# Redesigning a nanobody against a bacterial deaminase

The target is a reactive intermediate/imine deaminase from Bacteria.

Target sequence: MVAGELVFTSGQIGIDPKTSEMVEGGFEAQAEQVLRNLAAVLEAAGSDMSQVLKTTVFLADMDDFNKMNEIYRRHFKEDPPARSTVQVARLPRNARIEIEAVALVRK

Starting nanobody, numbered sequentially along the chain: QVQLVESGGGLVQAGGSLRLSCAASGSDISIYDSGWYRQAPGKQRELVAAITYDGGIYYADSVKGRFTLSRDNAKNTVYLQMNSLKPEDTAVYYCNVEGFPAYWGQGTQVTVSS

Predicted complex (target, then binder):
Amino acid sequence: MVAGELVFTSGQIGIDPKTSEMVEGGFEAQAEQVLRNLAAVLEAAGSDMSQVLKTTVFLADMDDFNKMNEIYRRHFKEDPPARSTVQVARLPRNARIEIEAVALVRK
Amino acid sequence: QVQLVESGGGLVQAGGSLRLSCAASGSDISIYDSGWYRQAPGKQRELVAAITYDGGIYYADSVKGRFTLSRDNAKNTVYLQMNSLKPEDTAVYYCNVEGFPAYWGQGTQVTVSS
Repeated sequence: MVAGELVFTSGQIGIDPKTSEMVEGGFEAQAEQVLRNLAAVLEAAGSDMSQVLKTTVFLADMDDFNKMNEIYRRHFKEDPPARSTVQVARLPRNARIEIEAVALVRK
Repeated sequence: QVQLVESGGGLVQAGGSLRLSCAASGSDISIYDSGWYRQAPGKQRELVAAITYDGGIYYADSVKGRFTLSRDNAKNTVYLQMNSLKPEDTAVYYCNVEGFPAYWGQGTQVTVSS
């Protein structure tokens, strides 16, 4: 059996698409923006957040895990994707969080 | 498919200890985030402790220093050692694995009497 086509996103960080700058407001603001950016990239590829099968979450600090978890769950409600979280020494642009995803194409 | 079996709950006096176990079958849980949540009557379910794919561990501030999360890969089991228990720790404790789909245990009651 052939599954539908797959979409592989690059890692998304908390860059505001209007300003091209990292959002202000700390971890929570960055996490919200990351998830919005992920949704936008998926839509552009003919997918959406409901089609995500797997995420990899990169955190600069494990102390942010609960904040990440609460925000993440608001964006992945029913049938959430599998998730693996990794603490890293440093992220691009000194981001606090980065998320990448694998999803199905809707068509 | 992952199946989760929780055990180790019960009634204990304040200051006592309990060890919760979450034994998984069907898949290796170490490749996903997993952890323990709790829900007290009239409150929202809250994250107590989590262990990530790479072995990073998070504790809620209310339990840090008193609870210890560990994983035994050979037994495919996650443990929550709860020491210095307080009446405020009284809740139903749930094991969770962030697989596809996400898996939840049935819950185990922990009651801490004053």

Every structure and every outcome described here was computed; none comes from a measured structure or affinity.

## 1. D33->W

Under D33->W, the interface with the target was predicted to become weaker. D33 sits in CDR1. In the baseline it formed a salt bridge with the target's R83, paired with it backbone to backbone, and hydrogen-bonded to T85 while lying against S84. The model could not place W33 reliably. The likely reason is charge: tryptophan is large and neutral, so it cannot replace the acid facing R83. The starting design remained the baseline.

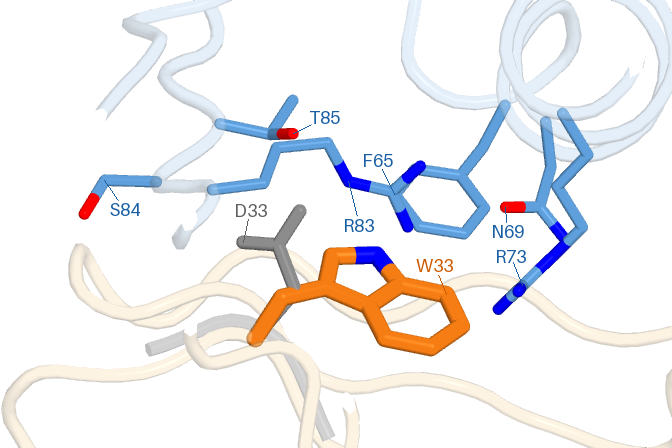
D33->W laid onto the earlier design's pose, with the old side chain gray, the new one orange and target residues including R83, S84 and T85 blue. In every panel, a dashed line is a polar contact in that particular model; the text goes by what most predictions agree on, which may be fewer bonds.

## 2. Y32->K / E98->Y / F100->K

Against the baseline, Y32->K / E98->Y / F100->K was predicted to lose on binding. In CDR1, Y32 had rested on the target's A82. In CDR3, E98 had bridged to R73 and paired with R83, while F100 had covered L53, P81 and A82. None of the three new side chains received a trustworthy position. Losing the acid at 98 probably hurt, given two arginines nearby, but the swaps came together and the loss can't be assigned to any one. The baseline was unchanged.

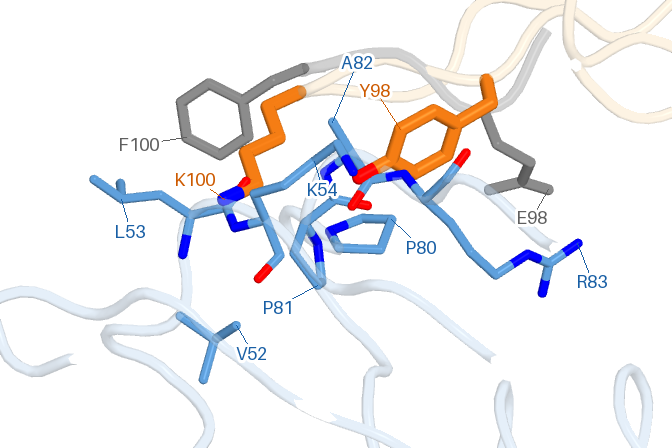
E98->Y and F100->K laid onto the earlier design's pose, near the target's L53, P81, A82 and R83.

## 3. I31->D / Y53->L / G99->V

Status of I31->D / Y53->L / G99->V: predicted affinity improved over the baseline. In CDR1, D31 kept the backbone hydrogen bond to the target's S84 that I31 had made. In CDR2, L53 still covered S84 and V86, as Y53 had, and added backbone pairing with T85. In CDR3, V99 stayed as marginal as G99, only grazing P80, P81 and A82. Elsewhere, Y32 now reached K54 and E98 bridged to R83. Leucine's greasy side chain plausibly suits V86, though no single swap can claim the gain. All three were carried forward.

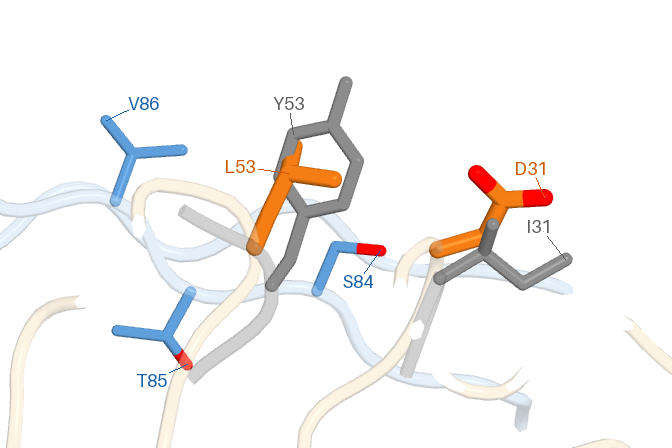
I31->D and Y53->L beside the target's S84, T85 and V86.

## 4. D54->N

The predicted binding outcome for D54->N, with the baseline as the point of comparison, was a gain. This CDR2 residue lay against the target's V86, and its side chain hydrogen-bonded to the backbone of Q87. N54 did both jobs too. Asparagine is close to aspartate in size but carries no charge; since the listed contacts were the same before and after, they don't explain the improvement. N54 joined the baseline.

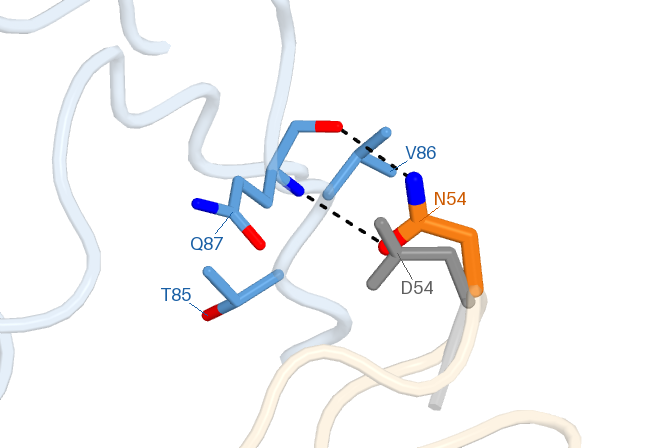
D54->N beside the target's T85, V86 and Q87.

## 5. D33->L / N54->G / E98->R

Predicted binding after D33->L / N54->G / E98->R was much weaker. D33 had held R83 and T85, now also touching F65; N54 had held V86 and the backbone of Q87; E98 had held R83. No dependable placement emerged for any replacement. Two acids were gone from around the target's R83, one of them replaced by another positive charge, which probably led to repulsion. Glycine, with no side chain, also could not keep N54's hydrogen bond. How much each swap cost is unresolved. The baseline stood.

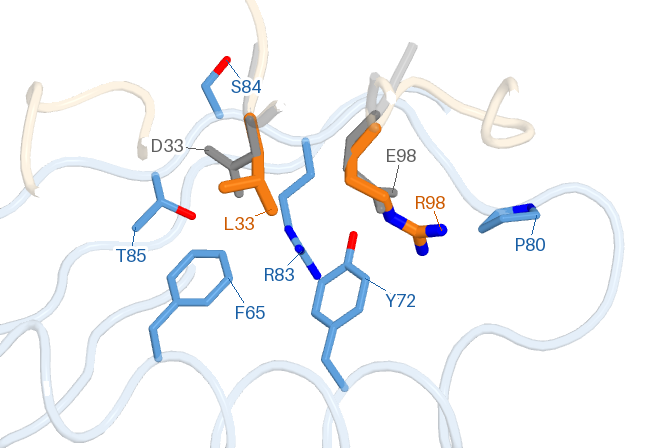
D33->L and E98->R laid onto the earlier design's pose, near the target's F65, R83, S84 and T85.

## 6. N54->P

Under N54->P, the interface with the target was predicted to become much weaker. The swap was made alone, at the CDR2 position that touched V86 and hydrogen-bonded to the backbone of Q87. P54 had no reliable modelled position. Proline's side chain has no polar group, so it could not have kept the bond to Q87, and that is a reasonable explanation for the drop. N54 stayed in the baseline.

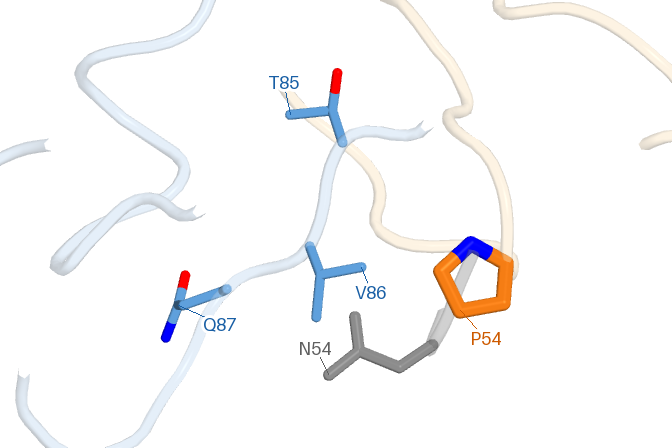
N54->P beside the target's T85, V86 and Q87.

## 7. G56->L

Against the baseline, G56->L was predicted to lose on binding. G56, in CDR2, had made only marginal contact with the target's M62 and Q87. L56 pressed against both. The added contact therefore doesn't explain the result; perhaps the bulk of leucine was poorly tolerated where glycine had none. G56 was retained.

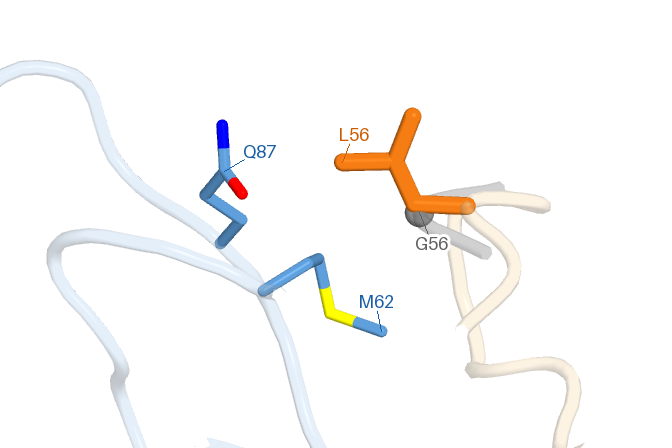
G56->L beside the target's M62 and Q87.

## 8. I57->L

Status of I57->L: predicted affinity retained from the baseline. I57, near the end of CDR2, only grazed the target's helix residue M62, and L57 did the same. Isoleucine and leucine are isomers, equally greasy and equal in size, so a neutral result is unsurprising. With nothing gained, the baseline kept I57.

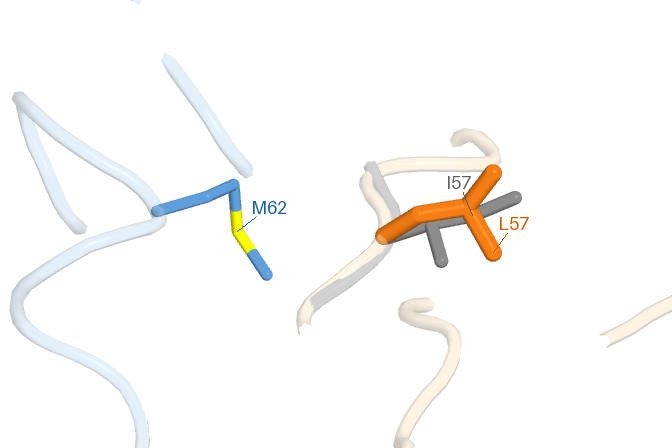
I57->L beside the target's M62.

## 9. D33->Y / Y58->R / F100->M

The predicted binding outcome for D33->Y / Y58->R / F100->M, with the baseline as the point of comparison, was a large loss. D33 had its salt bridge to R83 and hydrogen bonds to T85; Y58, in CDR2, lay on the target's F65 and N66; F100 covered D79, P81 and A82. The new side chains could not be positioned with confidence. Tyrosine at 33 again removed the negative charge opposite R83, a likely contributor, but the three effects can't be separated. The baseline was unchanged.

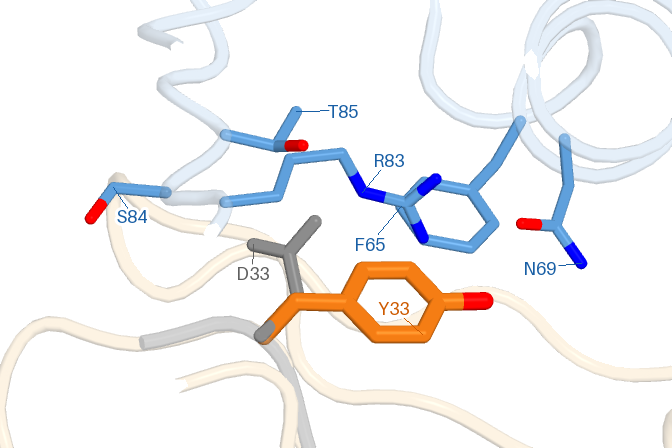
D33->Y laid onto the earlier design's pose, near the target's F65, R83, S84 and T85.

## 10. D33->N

Predicted binding after D33->N was much weaker. This swap barely alters size; what it removes is the charge. D33 had bridged to the target's R83 and hydrogen-bonded to T85, whereas N33 had no pose worth trusting. The result suggests that R83 calls for a true acid here, not merely a polar side chain of similar shape. D33 stayed.

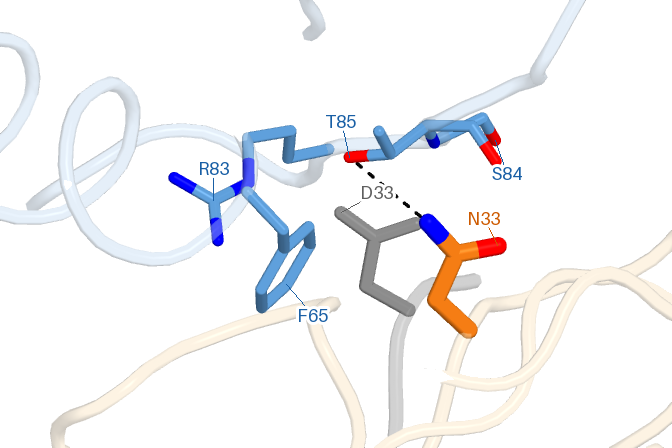
D33->N beside the target's F65, R83, S84 and T85.

## 11. T52->H

Under T52->H, the interface with the target was predicted to become much weaker. T52, in CDR2, nestled against the target's M62, F65 and T85. The model gave H52 no settled position. Histidine is considerably bulkier than threonine, and it may simply be too large for this spot. T52 remained in the baseline.

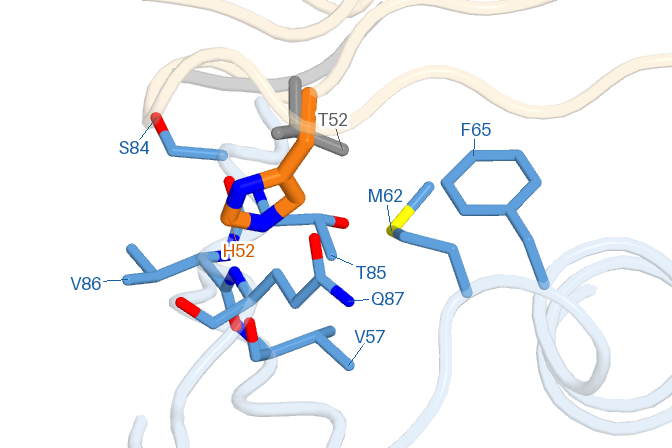
T52->H laid onto the earlier design's pose, near the target's M62, F65 and T85.

## 12. N54->S / E98->Y / F100->S

Against the baseline, N54->S / E98->Y / F100->S was predicted to lose on binding. S54 preserved the contact with V86 and the hydrogen bond to the backbone of Q87. Y98 kept its backbone pairing with R83 and gained hydrogen bonds to N69 and R73, but gave up the salt bridge to R83. S100 still met P81 and A82 but no longer D79, and the binder's L53 lost V86. The missing charge at 98 and the smaller side chain at 100 are both plausible causes, not separable here. The baseline stood.

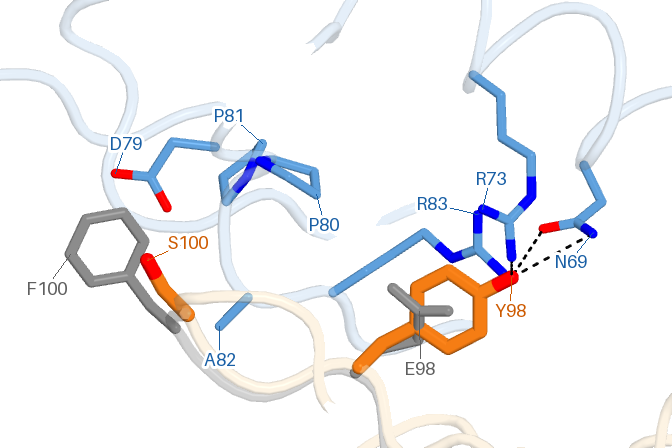
E98->Y and F100->S near the target's N69, R73, D79, P81 and R83.

## 13. A50->N

Status of A50->N: predicted affinity greatly diminished versus the baseline. A50, in CDR2, sat directly on the target's F65. N50 could not be placed with any assurance. Asparagine is larger and polar, a poor match for an aromatic ring that alanine had met with a small, nonpolar surface. A50 was kept.

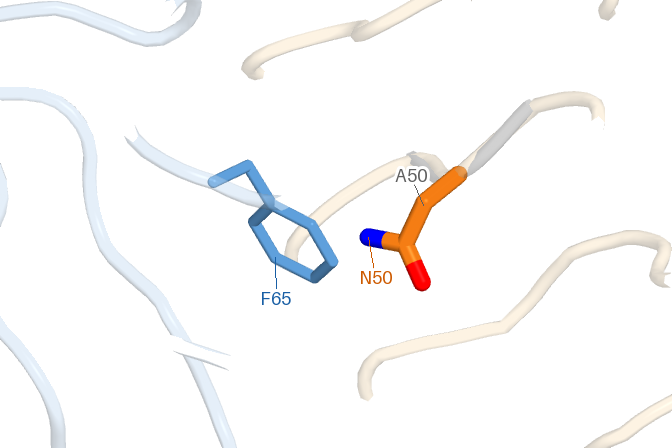
A50->N laid onto the earlier design's pose, beside the target's F65.

## 14. I57->F

The predicted binding outcome for I57->F, with the baseline as the point of comparison, was a large loss. F57 grazed the target's M62 just as I57 had, and the binder's K64 even picked up a salt bridge with D63. The contacts therefore don't account for the drop. Phenylalanine's bulkier ring may fit badly here, which would agree with leucine having been tolerated. I57 stayed.

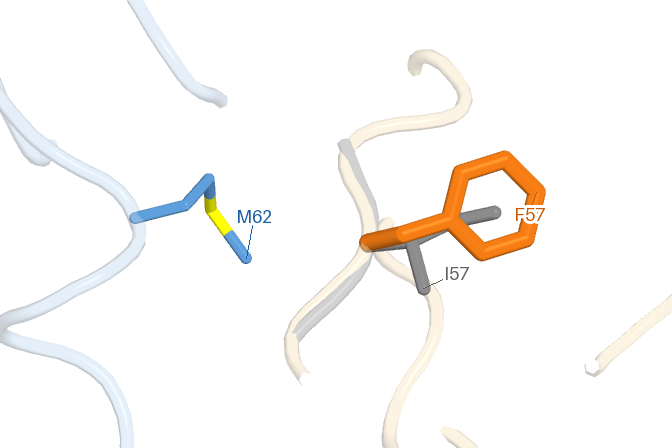
I57->F beside the target's M62.

## 15. D33->Q

Predicted binding after D33->Q was much weaker. D33's salt bridge to R83 and its hydrogen bonds to T85 were again at stake, and Q33 was left without a credible pose. Glutamine is polar but uncharged and longer than aspartate, so it probably cannot answer R83 as the acid does. The baseline kept D33.

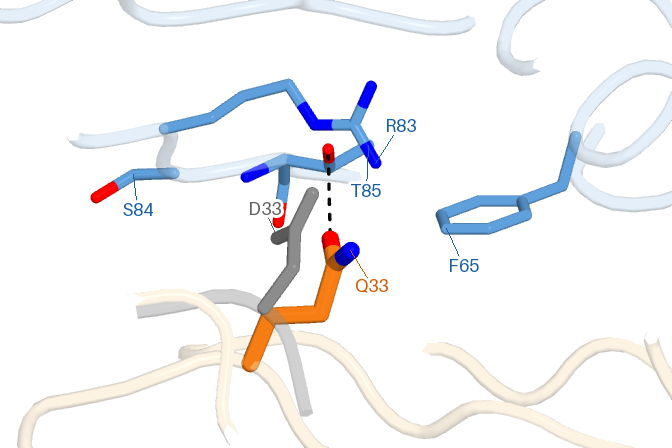
D33->Q beside the target's F65, R83, S84 and T85.

## 16. F100->K

Under F100->K, the interface with the target was predicted to become stronger. F100, in CDR3, had lain against D79, P81 and A82. K100 kept P81 and A82, reached the target's L53, and formed both a salt bridge with D79 and a hydrogen bond to its backbone. Pairing a positive charge with the acidic D79 is the likely benefit. K100 had appeared earlier in a losing combination, but with other swaps and on an older baseline. It was carried forward.

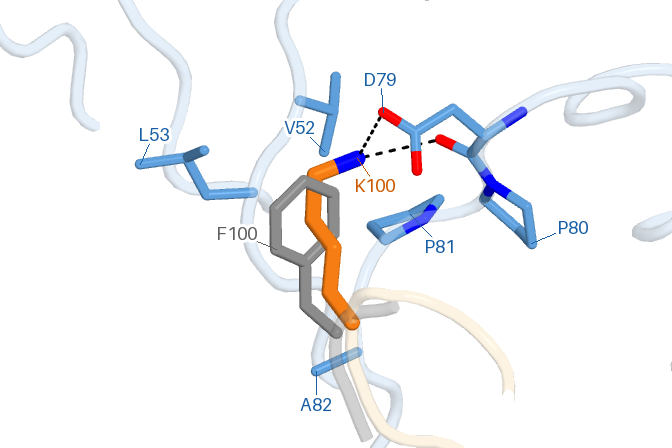
F100->K near the target's L53, D79, P81 and A82.

## The final design

This last variant is the overall best, predicted to bind far better than the starting nanobody. It carries I31->D, Y53->L, D54->N, G99->V and F100->K.

Final nanobody sequence: QVQLVESGGGLVQAGGSLRLSCAASGSDISDYDSGWYRQAPGKQRELVAAITLNGGIYYADSVKGRFTLSRDNAKNTVYLQMNSLKPEDTAVYYCNVEVKPAYWGQGTQVTVSS

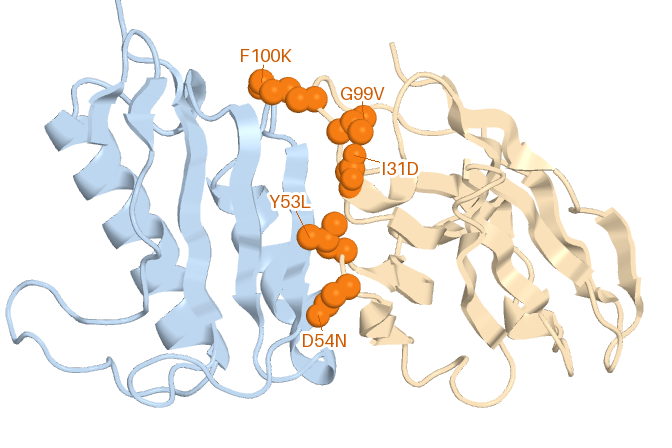
The whole final complex, with the target pale blue, the binder pale orange and the side chains that differ from the start as orange spheres.

## What this target wants from a binder

The predictions favor an acid at 33 above all: every replacement tried lost, including asparagine, glutamine and tryptophan on their own, and R83 is the likely reason. An acid at 98 also looks valuable beside R73 and R83, though it was only ever changed in company. At 100, lysine suits D79, while serine and methionine appeared only in losing combinations.

Around the target's F65, small side chains are favored at 50 and 52; asparagine and histidine there were costly. Position 54 favors asparagine, which reaches the backbone of Q87; proline should be avoided, and glycine and serine remain unproven. Leucine at 53 is a reasonable partner for V86, though its own share of the gain is unknown. At the edge near M62, glycine is preferred at 56, and 57 accepts isoleucine or leucine but not phenylalanine. There, extra bulk or extra contact was no guarantee of better predicted binding.